A methionine, one of four in a short stretch of this DUF306 domain-containing protein, lies against both a strand and the helix of a 66-residue minibinder.

The target: MRIHLLLFTLALAACTTAPVPPAHAAATVADSSNASTWPATLARYHWQLHDAVDSHGQRLDALFGLPDRPLQLDFADGRVRVRNACNNMGGSFLIVEDHLVVASMMHTMMACHDQTLMQRETTISNLLQSRPTLILSTIGNAPSLTLASDDGHTLTFTGNPVTETH

The starting binder: VLLLLFYYTKYKKDGYNYYYFKNDDYDLLFRVNSDDDGDDQLDDLLDFIYWMFVKDGDDPSSFFVA

Co-folded model of the target and the binder:
């Protein structure tokens, strides 16, 4: 047994104006451009599940049983968090070319009594750990995030802007 | 300032790493799906806990096993 003193101190954030790097509009340039630009774009939205299909194109209806609380992904500070599944889940992520890479998935170990939440947990955990192809678009009226695994699962999320209240 | 003091135990079972955090008020059990057994895994978990409790303001009691 290891005993570790975990101190969570809320440091007073000094409001400093850091220079904002100029945004480059060239979204079709080298793959390293994805790694430098996509994390910030991902962090601007709550990504709510809109559609999900398996390798045969059939809709994964089990994920949509609680339509008022859709499966959601949040991104911040190089980490992803899954909302509205059974357990709290997440981990650190990297963008490698056009893939989302989550090397370690962490989750709480609560008993799950809701079939929708349990299916969401299983599906999204497997997807995020599969190094899925990431398709990110902010063109049009609603931002879109698609994650596609090599086994043929494809989940599409719609972005709702994060509301900052200070 | 939010001050949370935890004991933790790390153990391996069925190829998964488990972290059990305990203090007078809370028991938190996490499973980490990774072959990696390094100190970076603990740092990632602590950042995730910080996100849940501090950044998002979630109630830790929602994580208890009944």
């Amino acid at each position: 047994m290891r005993i570790h003193l975990l101190l969570f101190t809320l440091a007073l954030a000094a409001c400093t104006t850091a220079p904002v790097p100029p945004a480059h509009a060239a979204a079709t340039v080298a793959d390293s451009s994805n790694a430098s630009t996509w994390p910030a774009t991902l962090a601007r939205y709550h990504w709510q599940l809109h559609d999900a299909v398996d390798s045969h194109g059939q809709r994964l209806d089990a994920l949509f049983g609680l339509p008022d609380r859709p499966l959601q992904l949040d991104f911040a500070d190089g980490r992803v968090r899954v909302r509205n599944a059974c357990n709290n889940m997440g981990g650190s992520f990297l963008i490698v070319e056009d893939h989302l890479v989550v090397a370690s998935m962490m989750h709480t170990m609560m008993a799950c009594h809701d079939q929708t939440l349990m299916q969401r947990e299983t599906t999204i955990s497997n997807l995020l750990q599969s190094r899925p192809t990431l398709i990110l678009s902010t063109i049009g009226n609603a931002p879109s995030l698609t994650l596609a695994s090599d086994d043929g699962h494809t989940l599409t999320f719609t972005g709702n802007p994060v509301t900052e209240t200070h | 300032v939010l001050l949370l003091l935890f004991y933790y135990t790390k153990y391996k079972k069925d190829g998964y790493n488990y972290y059990y955090f305990k203090n007078d008020d809370y028991d938190l059990l996490f499973r980490v799906n990774s072959d990696d057994d390094g100190d970076d895994q603990l740092d990632d978990l602590l950042d995730f806990i910080y996100w849940m409790f501090v950044k998002d303001g979630d109630d830790p009691s929602s994580f208890f096993v009944a």

That methionine is target M106, and nearby the target's R79, R81 and R83 meet acidic binder side chains. Every structure and every effect on binding here is computed, not measured. Each candidate is built on the running best and compared with it.

Binder R31 hydrogen-bonds to target H107 and lies against M109, while binder L45 touches target M106. Is R31G+L45Y neutral for binding? No, it is predicted to be detrimental. No reliable pose emerges, so lost arginine contacts and crowding by tyrosine are only possible explanations.

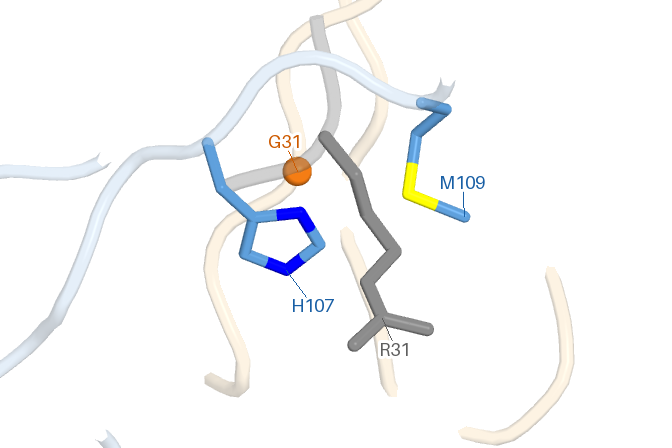
R31G beside target H107 and M109, with the old side chain gray, the new one orange and target residues blue. These views use one predicted model apiece and draw its polar contacts as dashes; only those that persist from model to model count as bonds in the text.

Binder N33 pairs backbones with target M105, and binder D58 forms salt bridges with target R81 and R83. Does N33H+D58G leave affinity intact? No, predicted affinity drops. The binder cannot be placed with confidence, and neither edit can be singled out.

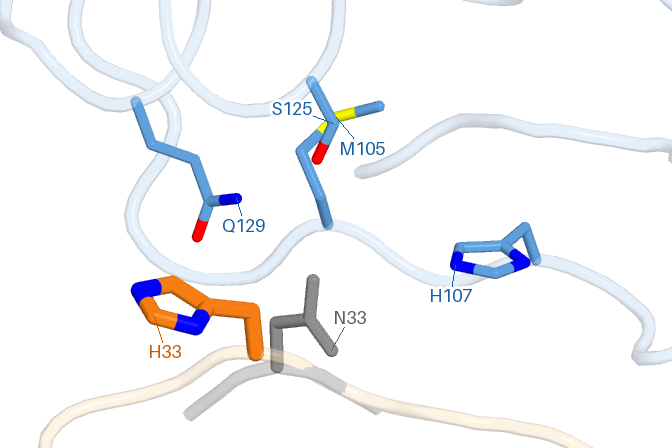
N33H with target M105, H107, S125 and Q129.

Binder L3 grazes target F8, and binder V32 rests on target M106. Is L3M+V32A likely to make the binder stickier? No, it is expected to be less sticky. The pose is uncertain, though alanine may be too small to cover the target methionine.

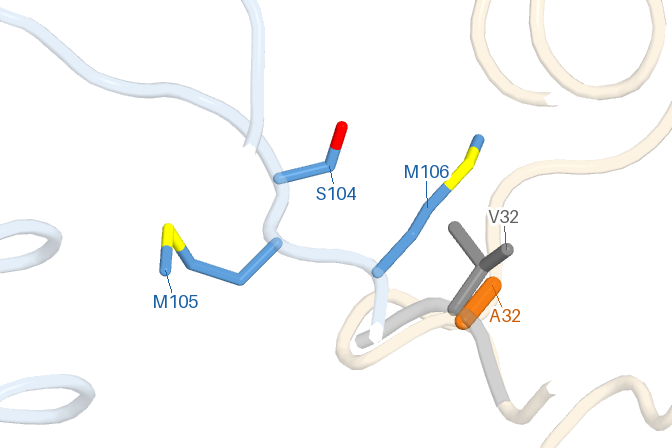
V32A near target S104, M105 and M106.

Would you expect D58E, which lengthens the acid paired with target R81 and R83, to destabilise the complex? No, computed stability stays about the same. E58 loses both bridges and only brushes target N88, perhaps offset by new contacts elsewhere, such as binder M52 on target T108. The starting binder remains the running best.

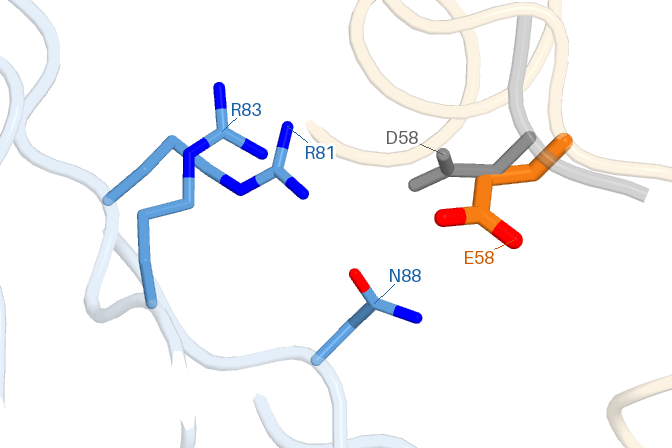
D58E with target R81, R83 and N88.

Binder Y7 touches target I3, and binder F63, in a loop, touches target N88. Does Y7K+F63Y improve, impair or maintain binding? Predicted binding improves greatly, and this becomes the running best. The pose shifts, K7 has no lasting contact, and Y63 reaches target N88, T108 and M110. Tyrosine's hydroxyl may suit this partly polar patch, but the two edits share the credit.

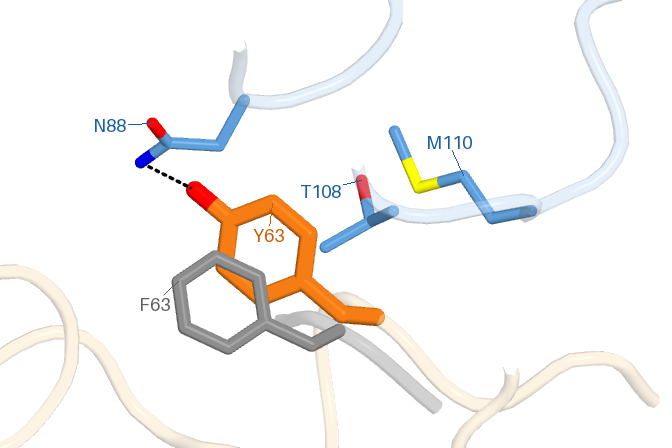
F63Y beside target N88, T108 and M110.

Binder D36 has no regular partner, while D56, on the helix, bridges to target R81 and R83. Is D36L+D56W a neutral change? No, it is modelled as beneficial, and both edits are kept. L36 skims target S104, and W56 lies against target A76, R79 and R81. A broad indole ring can stack on arginine side chains, which may be worth more than exposed salt bridges.

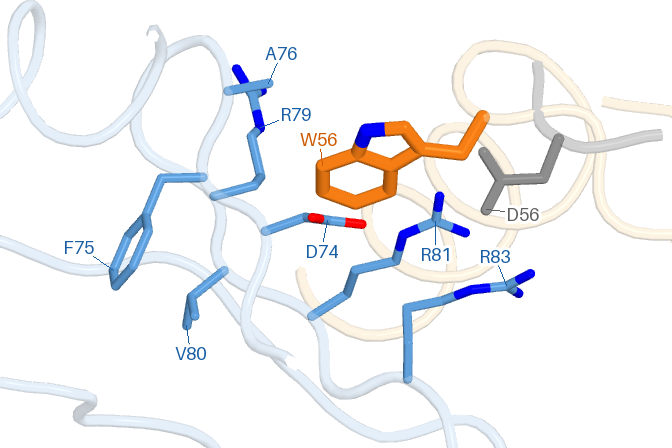
D56W among target residues including A76, R79, R81 and R83.

Besides its backbone pairing with target M105, binder N33 now hydrogen-bonds to target Q129. Does N33D leave affinity where it was? No, predicted affinity actually increases, and the edit joins the running best. D33 keeps those bonds and adds contact with target H107. Aspartate preserves the shape, and its charge plausibly suits the neighbouring histidine.

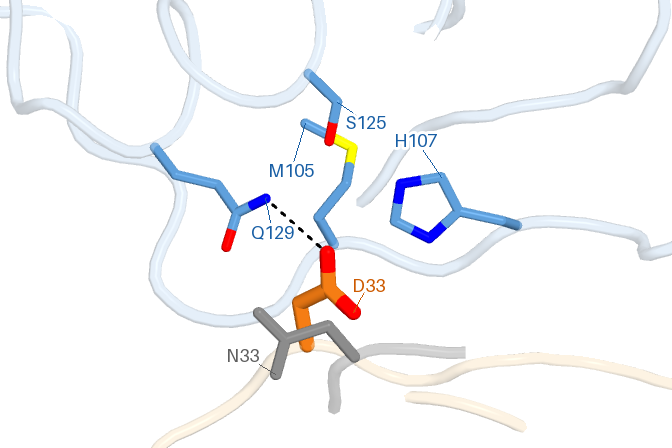
N33D with target M105, H107, S125 and Q129.

Binder Y18 leans on target M109, while binder D44 hydrogen-bonds to target S104 and touches M106. Should Y18E+D44N make the binder stickier? No, it is predicted to be less sticky. Both methionine contacts survive, but binder N44 and S34 both let go of target S104, which may explain the decline.

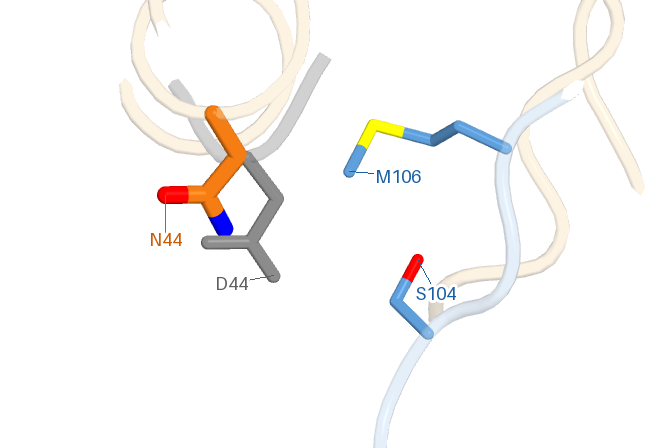
D44N beside target S104 and M106.

Binder F6 lightly touches target R2, I3 and H4, and binder W56 covers target R79 and R81. Would you expect F6S+W56D to destabilise the complex? Yes, the modelled complex is much less stable. S6 makes no steady contact, and D56 bridges to target R81 but leaves R79. Losing either ring could be responsible.

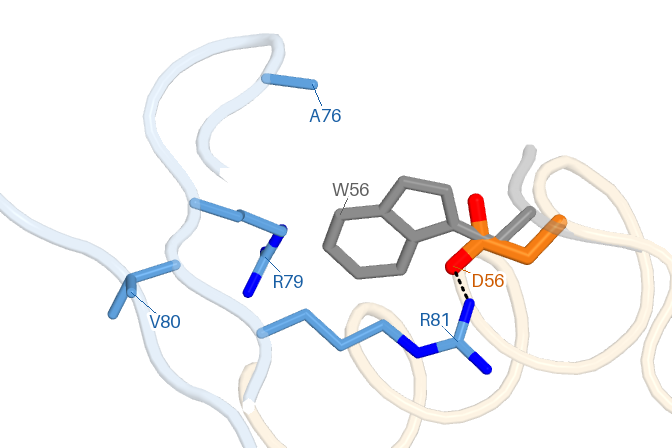
W56D with target A76, R79, V80 and R81.

With binder W56 on those same arginines and Y63 against target N87, N88 and T108, what is your estimate for W56D+Y63F: better, worse or unchanged? Predicted binding is far worse. D56 bridges to target R81 and R83, and F63 touches target N88 and M110. The restored charge pairs apparently cannot make up for the indole and hydroxyl together.

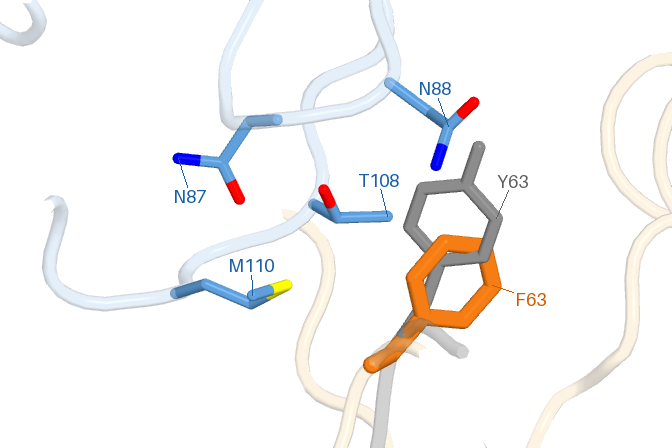
Y63F near target N87, N88, T108 and M110.

Binder L28 has no consistent target contact, unlike W56 on its arginines. Is L28F+W56D neutral? No, it is computed to be strongly detrimental. F28 also finds no partner, D56 bridges to target R81 and R83, and the pose shifts. Three large losses share W56D, which points to the tryptophan, although that edit is never tested alone.

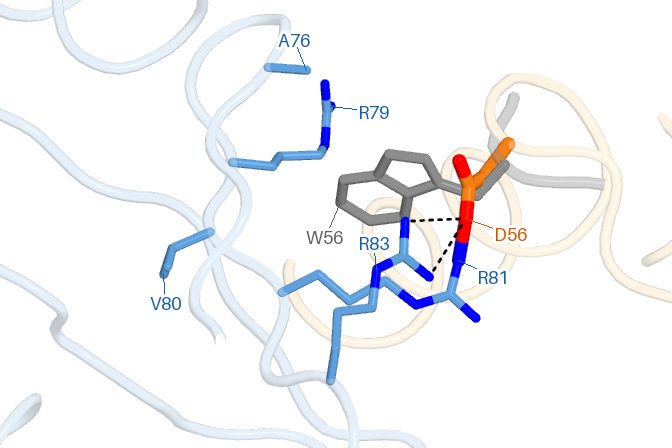
W56D among target A76, R79, V80, R81 and R83.

Binder F6 brushes the target's first strand, and binder S34 hydrogen-bonds to target S104. Does affinity survive F6D+S34P intact? No, predicted affinity falls. D6 holds no steady contact, P34 only grazes target A103, and binder D44 also loses target S104. Proline has no hydrogen-bond donor and may disrupt this small polar network.

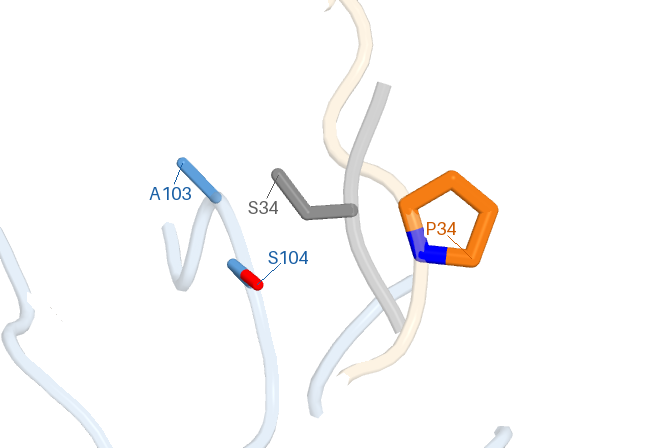
S34P beside target A103 and S104.

On the binder's helix, D47 pairs with target R79, and F48 covers target N88, M89, G90 and M106. Is D47H+F48A likely to give a stickier binder? No, weaker binding is expected. H47 scarcely reaches the arginine, and A48 keeps only target M106. Alanine probably leaves empty the space over the target glycine, and the lost salt bridge may add to the cost.

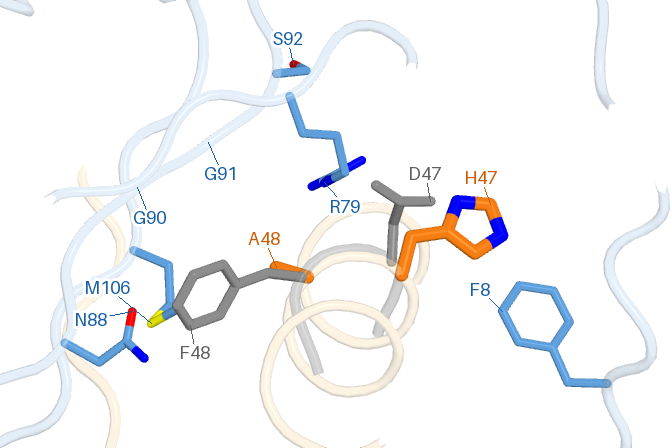
D47H+F48A with target residues including R79, N88, G90 and M106.

Binder F30 sits on target T108, and binder V65 just reaches target M109. Would F30L+V65A destabilise the complex? Yes, predicted stability falls sharply. L30 still meets the threonine, but A65 loses contact, the pose shifts, and two hydrogen bonds to target S104 disappear. The phenylalanine may help hold the binder's strand in position.

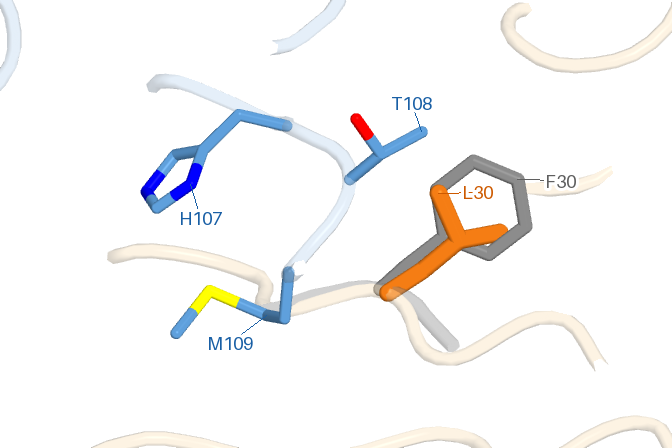
F30L near target H107, T108 and M109.

Take binder F30 on target T108 together with binder F48 over the patch around target G90. Does F30N+F48L improve, impair or maintain binding? It is predicted to impair binding severely. There is no trustworthy pose to inspect, but the result fits the idea that these positions need aromatic bulk.

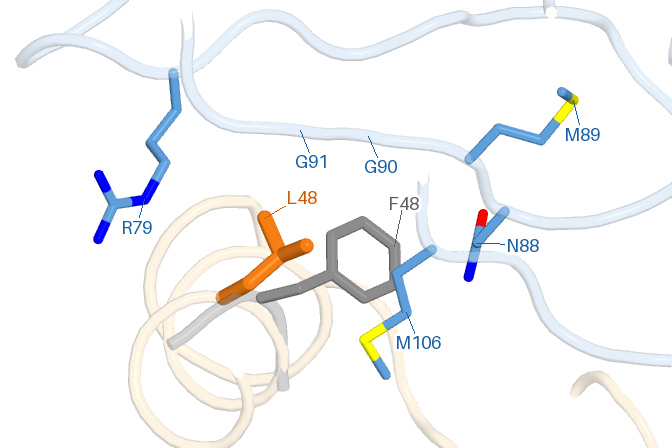
F48L with target residues including N88, M89, G90 and M106.

Binder S62, in a loop, makes only glancing contact with target M110. Is S62I neutral? Yes, predicted binding is about the same, and the edit is not kept. I62 touches that methionine just as lightly, suggesting a peripheral position.

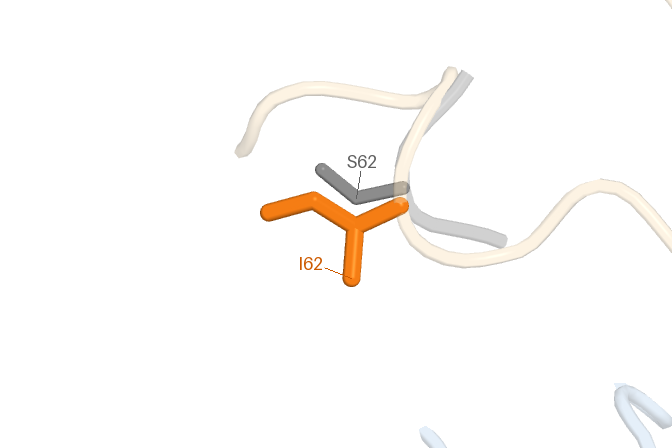
S62I, with no target residue close enough to be drawn.

Binder D58 now bridges to target R81 and hydrogen-bonds to target N88. Does D58E leave affinity intact in this setting? No, computed affinity drops. E58 keeps both interactions, while binder D33 rearranges against target H107 and Q129. The contacts offer no clear explanation, but an edit's effect evidently can depend on the design that receives it.

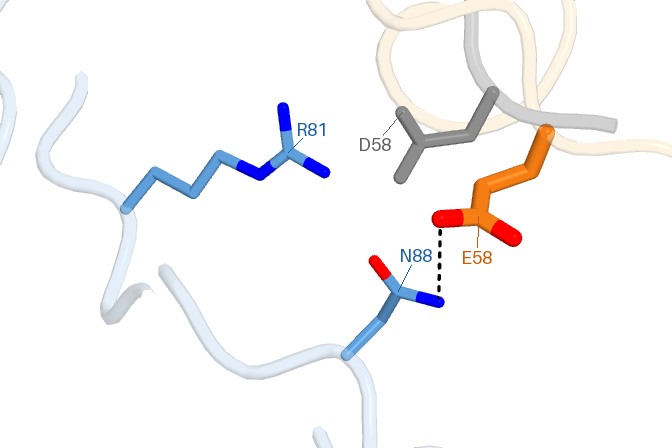
D58E beside target R81 and N88.

Binder D47 forms a salt bridge with target R79. Is D47L likely to make the binder stickier? No, it is predicted to be far less sticky. L47 lies against the arginine but cannot pair with its charge, and binder D33 and S34 lose contacts too. Together with the histidine candidate, this suggests that the position needs an acid.

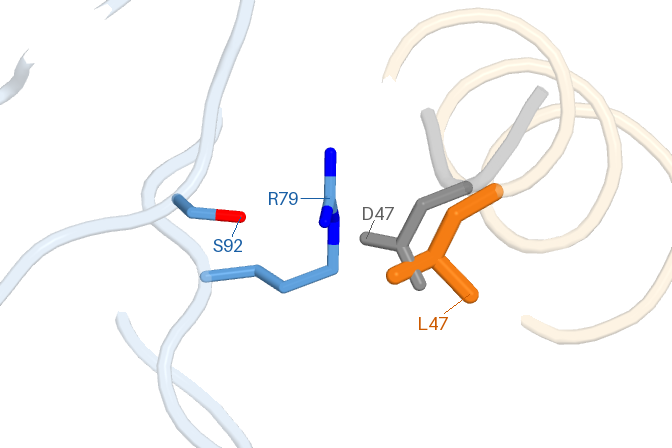
D47L with target R79 and S92.

The best design overall carries Y7K+N33D+D36L+D56W+F63Y. Its interface is modelled with confidence, and it is predicted to bind far better than the start.

Its sequence: VLLLLFKYTKYKKDGYNYYYFKNDDYDLLFRVDSDLDGDDQLDDLLDFIYWMFVKWGDDPSSYFVA

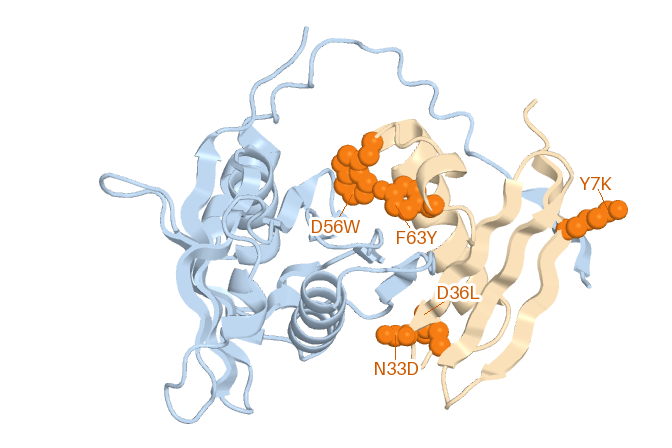
The whole final complex, with the target pale blue, the binder pale orange and side chains that differ from the start as orange spheres.

What, then, does this target want? The predictions favor a binder strand that pairs backbones with target M105, H107 and M109, carrying an aromatic F30, a long R31, a hydrophobic V32 and a small acidic D33. Beside it, they favor polar S34 and D44 hydrogen-bonding to target S104. They also favor three rings on the binder: F48 over target G90 and M106, W56 across target R79 and R81, and Y63 by target N88 and T108. Short acids at binder positions 47 and 58 meet the charges of those two arginines.

Single edits support the aspartates at 33, 47 and 58, while the other preferences are inferred from paired edits and contacts. The predictions argue against shrinking the interface rings, disturbing the bonds to target S104, or making binder position 47 hydrophobic. They also caution against answering every target arginine with an acid, since the better designs carry tryptophan at position 56.